The target is the lysozyme inhibitor LprI N-terminal domain-containing protein from Pseudoruegeria.

Target sequence: MLFAAAGFLSSGAISPANADEGDVVQIMLCFDGGGDPGTCSEEFASQCLEEAKSTSETAGAQRSCLVRLTSAWDGIHEGLMRRAAATYSGEHQARFKRYVADWARYDASACAFNAMDFAPATRDMEQLYCQLKRVLKRAEFLIASYESAQVRDPRLPLK

Starting minibinder sequence: MTALRRQLRAMIRDIVDDGPISPSVFRALRRRLRRHGIDVSSPDDVRAALRSGAAGFRFDEEHLP

Predicted starting complex, target first:
């Protein structure tokens, strides 16, 4: 259930690197091969469940794989955020960072509220699924934001 | 999806070039290379293979088309 509001933190474990970098890279490699967010998430979950079988840890595997998946997407989101934010400077950059952070905070609140519609036994899983959908939408925005900036300033790819 | 692929390649490049390759990153990259018939045994070999364009990766577009 860790919903880290975009990586500003005091002590410890808020880096999206609570995401395993290998998981992040695995998902990114799927995109490079022509996949999309839904397909790549499904492939990741399928591999994660197969790994659980090979170690006889199938109890709770769906939940732990979903936690791993959402953590990996948080890591991708932070990288995309850093790239998109870098296309701005000064006050404009600060307002962009605040906008995305506020959006992420809203998503966390919305997912926590939506999870209350479910029975207690499934509530945590539904909240994680909601969070995954929300981070995917934010990632799409960040990608489009950077692409728009590249059109206006072709030198951005050099940074 | 061109912008997506470029951004994700740049992020992978940063992970590979900016520090030690963790065991989990090594396994993910080795798996991709194996799918293209390339078998590497160390993180340094992975880094070298990817920089040479193995498995269709071109992390640095300045090098060539």

All structures and binding outcomes here were predicted by computer rather than measured.

The first mutant carried Asp14→Arg, which raised predicted binding. Asp14, in the binder's first helix, had made no steady contact, whereas the longer, positive arginine formed a salt bridge with the target's Glu21. The pose also shifted: binder Ala3 moved from target Glu147 to Tyr146, and binder Gln7 from Tyr146 to Met28. Both the charge pairing and the reseating may have helped. The mutant became the best design so far.

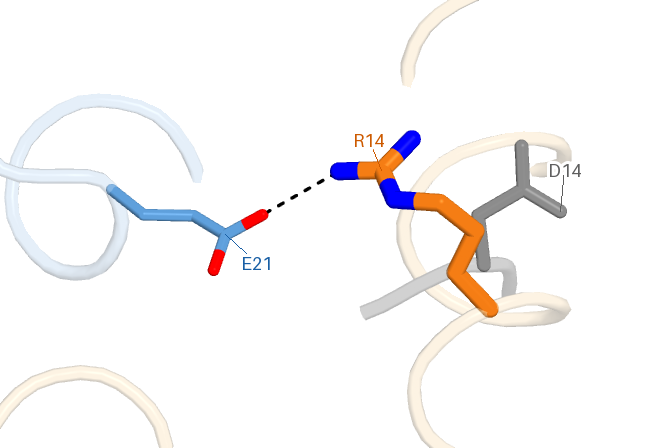
Asp14→Arg near target Glu21, with the old binder laid onto the new pose, the old side chain gray, the new one orange and target residues blue. Throughout, dashed lines are the polar contacts of just the one model drawn; only those that persist from model to model count as bonds in the text.

Arg5→Gln, also in the first helix, was unfavorable for predicted binding and was dropped. Arginine had only grazed the target's Asp32, and glutamine grazed Asp32 and Phe31. Losing a positive charge near an aspartate may have mattered in this setting, but such faint contacts explained little.

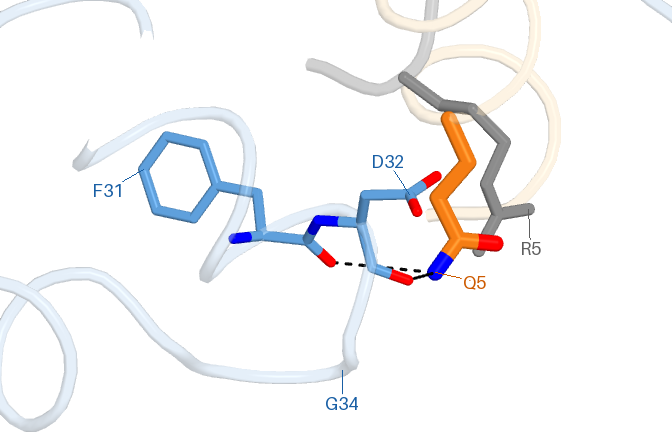
Arg5→Gln with target Phe31, Asp32 and Gly34.

Once Ala28→Leu was made, the modelled interaction was severely undermined. Ala28, in the binder's second helix, had rested against the target's Gln26. With leucine, the complex could not be placed with confidence, suggesting too little room for a larger side chain. Alanine stayed.

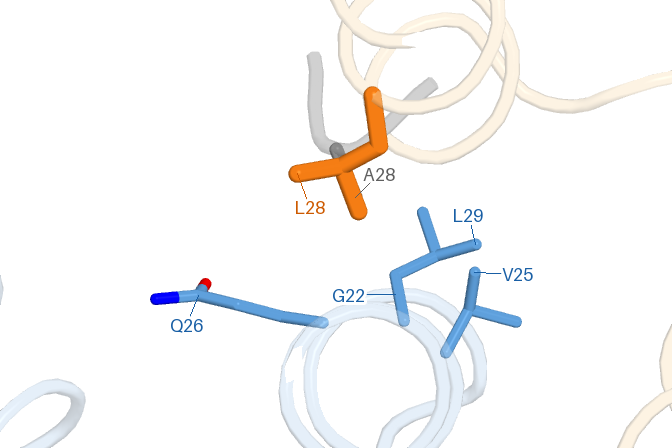
Ala28→Leu with target Gly22, Val25, Gln26 and Leu29.

For Ala3→Met/Arg5→Trp/Met11→Ile, the computed consequence was a large loss of binding. In the binder's first helix, Met3 extended alanine's contact with target Tyr146 to Leu80, Arg83 and Ala84. Trp5 lay against target Asp32, and Ile11 exchanged methionine's contact with target Val24 for Glu21 and Val25. The wider contact did not explain the loss, no single edit could be blamed, and all were discarded.

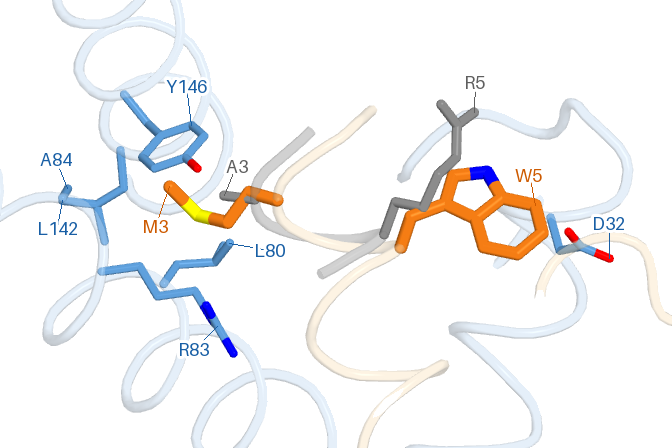
Ala3→Met/Arg5→Trp with target Asp32, Leu80, Arg83, Ala84 and Tyr146.

Given Thr2→Ser/Arg5→Glu/Gln7→Arg, the mutant was expected to fall far short of the best design so far. Binder position 2, just before the first helix, stayed peripheral. Glu5 brought a negative charge close to the target's Asp32, while Arg7 put a positive one against the target's Arg83 and traded glutamine's hydrogen bond to the Leu80 backbone for one to the Gly75 backbone. Repulsion at either site was a plausible cause, and the edits were dropped.

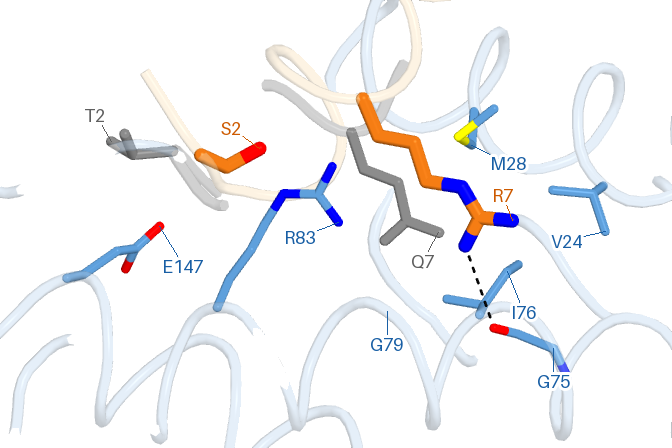
Gln7→Arg/Thr2→Ser with target Met28, Gly75, Gly79, Arg83 and Glu147.

Leu4→Tyr sharply lowered predicted binding. Binder Leu4 had sat in a hydrophobic patch formed by the target's Phe31, Leu80 and Ile143. Tyrosine kept these partners and added a backbone hydrogen bond to Glu147, but the pose shifted, pulling binder Gln7 off target Met28 and Gly79, and binder Leu8 off target Leu29. The ring probably fitted only by displacing the helix, and leucine was retained.

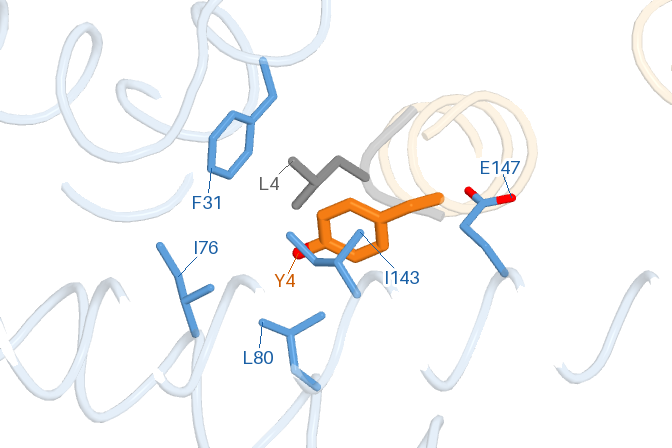
Leu4→Tyr with target Phe31, Ile76, Leu80, Ile143 and Glu147, the old binder laid onto the new pose.

Leu4→Ile/Ser24→Val/Leu29→Glu was highly unfavorable for predicted binding and was set aside. No reliable pose emerged, so only the old contacts offered clues. Isoleucine changed the shape presented to Leu4's hydrophobic patch. In the second helix, valine lacked the hydroxyl of Ser24, which had hydrogen-bonded to target Asp20 and the Gly22 backbone, and glutamate put a charge where leucine had brushed the target's nonpolar Val25 and Leu29. Any of these could have been responsible.

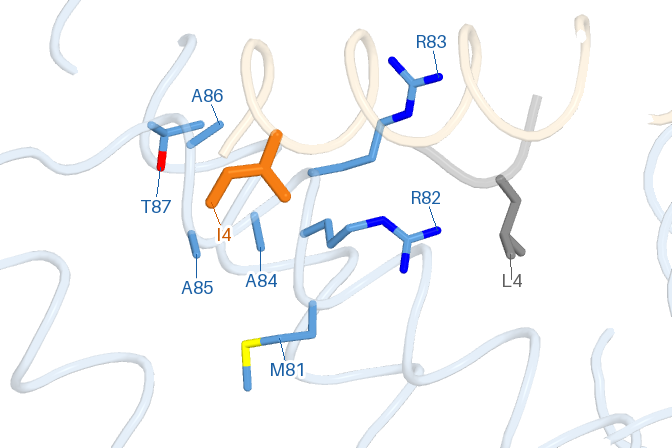
Leu4→Ile with target Met81 through Thr87, the mutant laid onto the earlier design's pose.

With Ala3→Leu/Arg9→Tyr in place, the modelled interaction was weakened. Binder Leu3 reached beyond target Tyr146 to Leu80 and Arg83, much as methionine had, while neither residue at binder position 9 held a steady contact. The contacts gave no clear reason for the decline, and the pair was not kept.

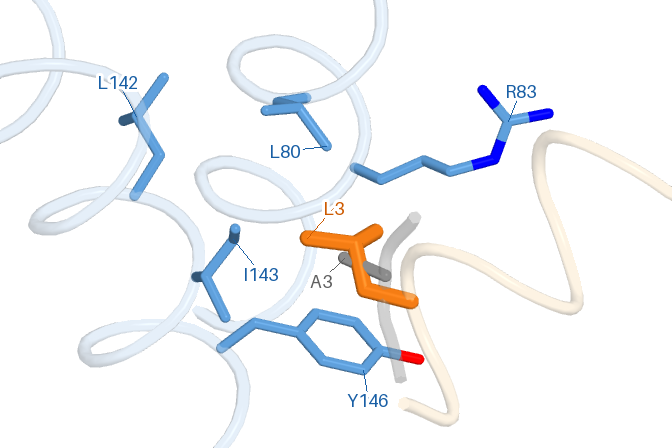
Ala3→Leu with target Leu80, Arg83, Leu142, Ile143 and Tyr146.

The predicted consequence of Arg6→Gly was a loss of binding. Binder Arg6 had packed against the target's Arg83 and Tyr146 and hydrogen-bonded to the tyrosine. Of these interactions with that region, glycine kept only a backbone hydrogen bond to Arg83. The missing side chain probably accounted for the loss, and glycine's flexibility may also have loosened the helix. Arginine remained.

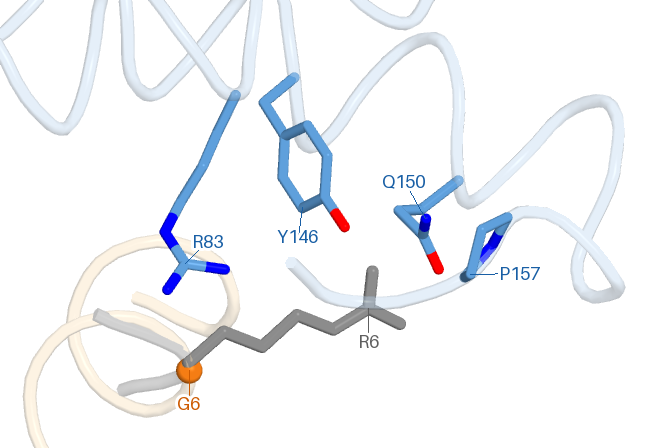
Arg6→Gly with target Arg83, Tyr146, Gln150 and Pro157.

Given Ala28→Ile, the mutant was expected to bind far more weakly than the best design so far, and it was discarded. Isoleucine touched the target's Gly22 and Val25 as well as Gln26, but binder Arg14 lost its salt bridge to target Glu21 and binder Gln7 lost target Gly79. Together with the leucine result, this suggested that bulk here kept the helices from seating properly.

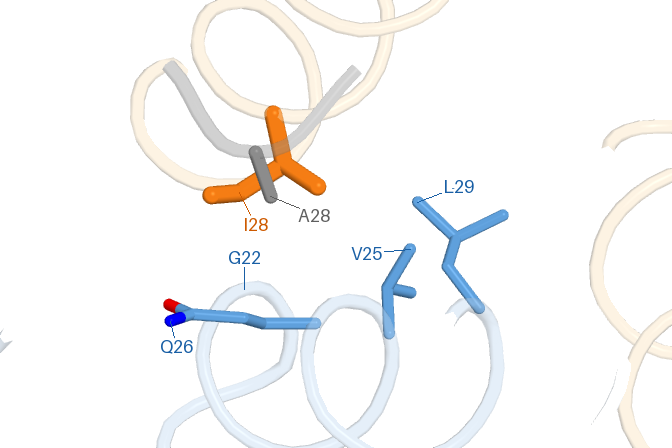
Ala28→Ile with target Gly22, Val25, Gln26 and Leu29.

Met11→Phe/Ser24→Asp/Arg32→Phe cut predicted binding steeply and was rejected. The pose was too uncertain to show new contacts. Binder Met11 had lain against target Val24. Aspartate at binder position 24 would have faced the like-charged target Asp20, and phenylalanine could not reproduce the salt bridge from Arg32, in the second helix, to target Asp32. These polar changes were reasonable suspects, though neither was tested alone.

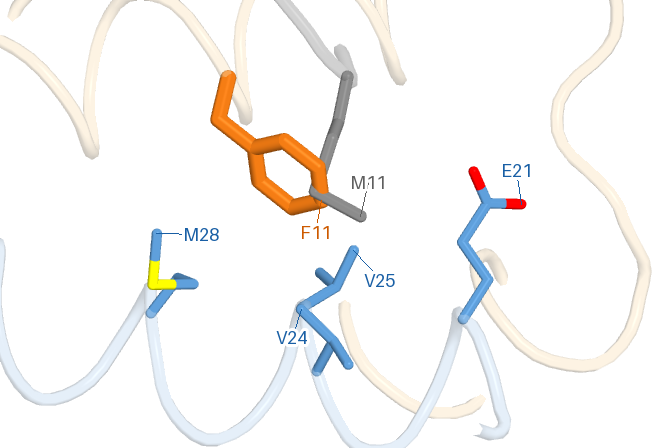
Met11→Phe with target Glu21, Val24, Val25 and Met28.

Gln7→Met/Arg9→Tyr was favorable for predicted binding. Binder Gln7 had touched target Met28 and Gly79 and hydrogen-bonded to the Leu80 backbone. Methionine gave up that bond but packed against Met28, Ile76, Gly79, Leu80 and Arg83, a largely nonpolar surface suited to its flexible, hydrophobic side chain. Binder Tyr9 only brushed target Asp32. The contacts pointed toward methionine, although its effect was not isolated. Both edits entered the best design so far.

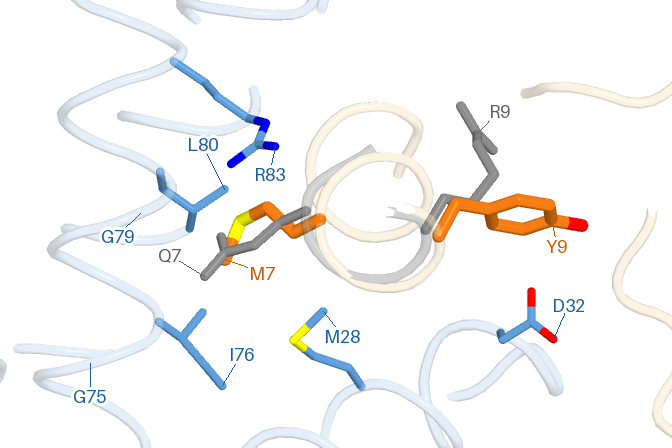
Gln7→Met/Arg9→Tyr with target Met28, Asp32, Ile76, Gly79, Leu80 and Arg83.

Once Ala3→Leu/Arg5→Gln/Met11→Phe was introduced, the modelled interaction was preserved at about the same strength. Binder Leu3 again added target Leu80 and Arg83. Binder Arg5 had by now formed a salt bridge with target Asp32, which glutamine replaced with a hydrogen bond. Binder Met11 had spread across target Glu21, Val24, Val25 and Met28, whereas phenylalanine kept only Val25. Gains and losses may have cancelled, and the edits were not adopted.

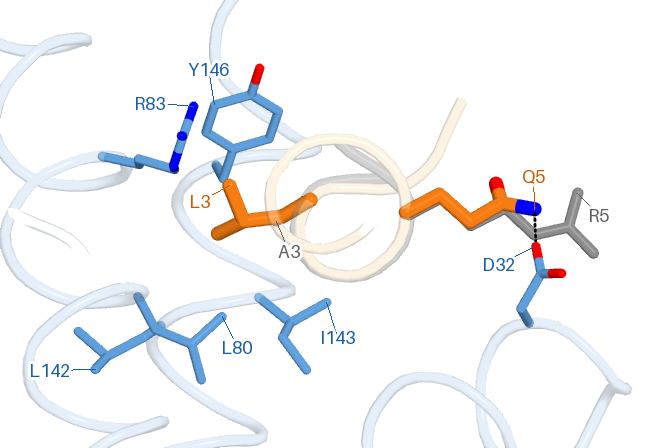
Ala3→Leu/Arg5→Gln with target Asp32, Leu80, Arg83 and Tyr146.

For Arg5→Gln/Met11→Phe/Ile12→Leu, the computed consequence was a gain in binding. Binder Gln5 both packed against and hydrogen-bonded to target Asp32, and Phe11 lay against target Glu21 and Val25. Binder position 12 had no steady contact before or after. Elsewhere, binder Ala3 gained target Ile143, Leu4 gained Ile76 and Arg31 bonded to Gln26, while Arg14 lost its salt bridge and Arg6 its hydrogen bond to Tyr146. Since the previous mutant shared the glutamine and phenylalanine, adding Leu12 or keeping Ala3 may have made the difference. This mutant became the best design so far.

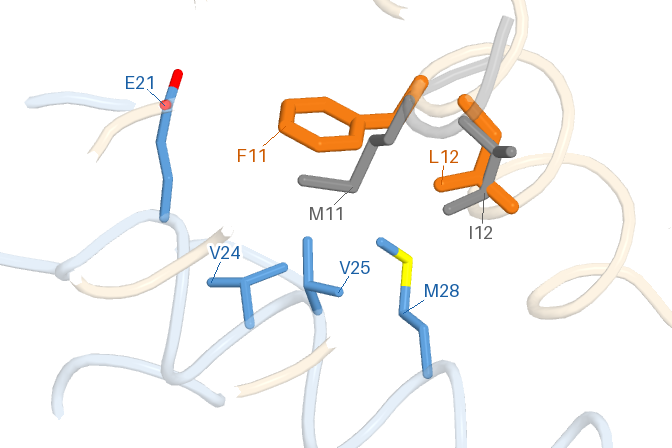
Met11→Phe/Ile12→Leu with target Glu21, Val24, Val25 and Met28.

Given Thr2→Ser, the mutant was expected to roughly equal the best design so far. Threonine had skimmed the target's Glu147, and serine skimmed Glu147 and Phe31. Removing a methyl group at the edge of the interface apparently mattered little, and threonine stayed.

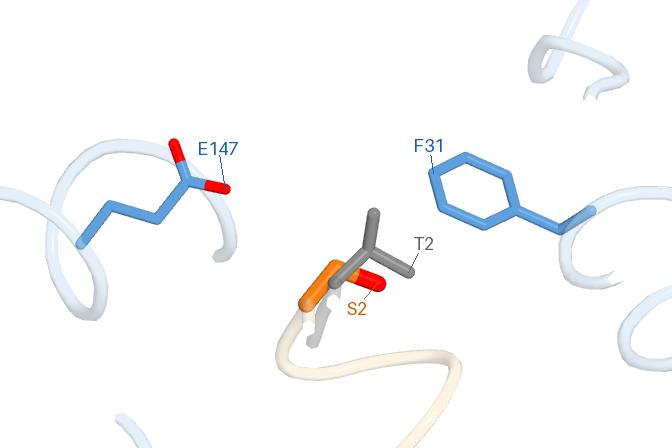
Thr2→Ser with target Phe31 and Glu147.

Ala10→Ile kept predicted binding steady and was not carried forward. Both side chains at this first-helix position made only glancing contact with the target's Arg83, so the extra hydrophobic bulk seemed to find little to cover.

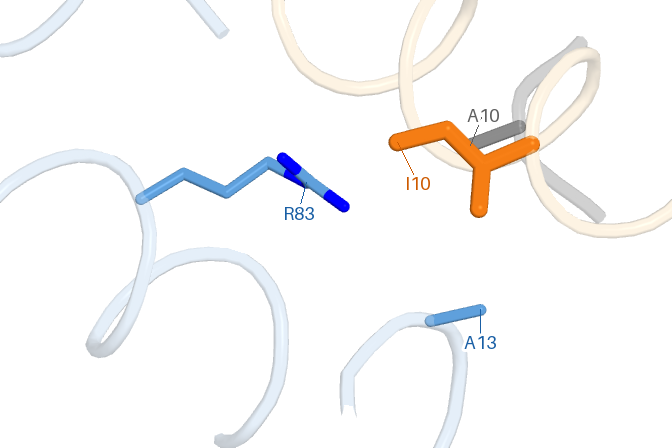
Ala10→Ile with target Ala13 and Arg83.

The best design overall carried Arg5→Gln/Gln7→Met/Arg9→Tyr/Met11→Phe/Ile12→Leu/Asp14→Arg. It had a confidently modelled interface and was predicted to bind far better than the starting design.

Final sequence: MTALQRMLYAFLRRIVDDGPISPSVFRALRRRLRRHGIDVSSPDDVRAALRSGAAGFRFDEEHLP

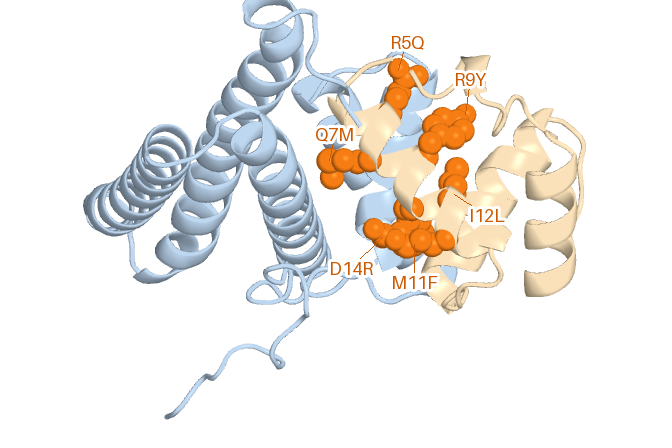
The whole final complex, with the target pale blue, the binder pale orange and side chains that differ from the start as orange spheres.

For this target, the predictions favored a first helix with a well-fitted hydrophobic face: Leu4 against the target's Phe31, Ile76, Leu80 and Ile143, Met7 against its Met28, Gly79 and Leu80, and Leu8 against its Met28 and Leu29. Phe11 beside target Val25 suited the final combination. Binder position 6 was better with arginine reaching target Tyr146 than with glycine, and arginine was preferred to aspartate at position 14, even though its salt bridge did not persist.

On the second helix, the predictions favored a small alanine at position 28. The best design also kept Ser24 bonded to target Asp20, Arg31 paired with target Glu51, and Arg32 paired with target Asp32, though none was tested alone. The preference at binder position 5 depended on the surrounding edits, while positions 2 and 10 tolerated the single changes tried.

The predictions argued against bulk at binder position 28 and tyrosine at position 4. Less directly, they argued against enlarging Ala3 or placing like charges beside the target's Asp20, Asp32 or Arg83. Extra contacts at one position often accompanied weaker predicted binding, so an edit was best judged by how the whole interface settled around it.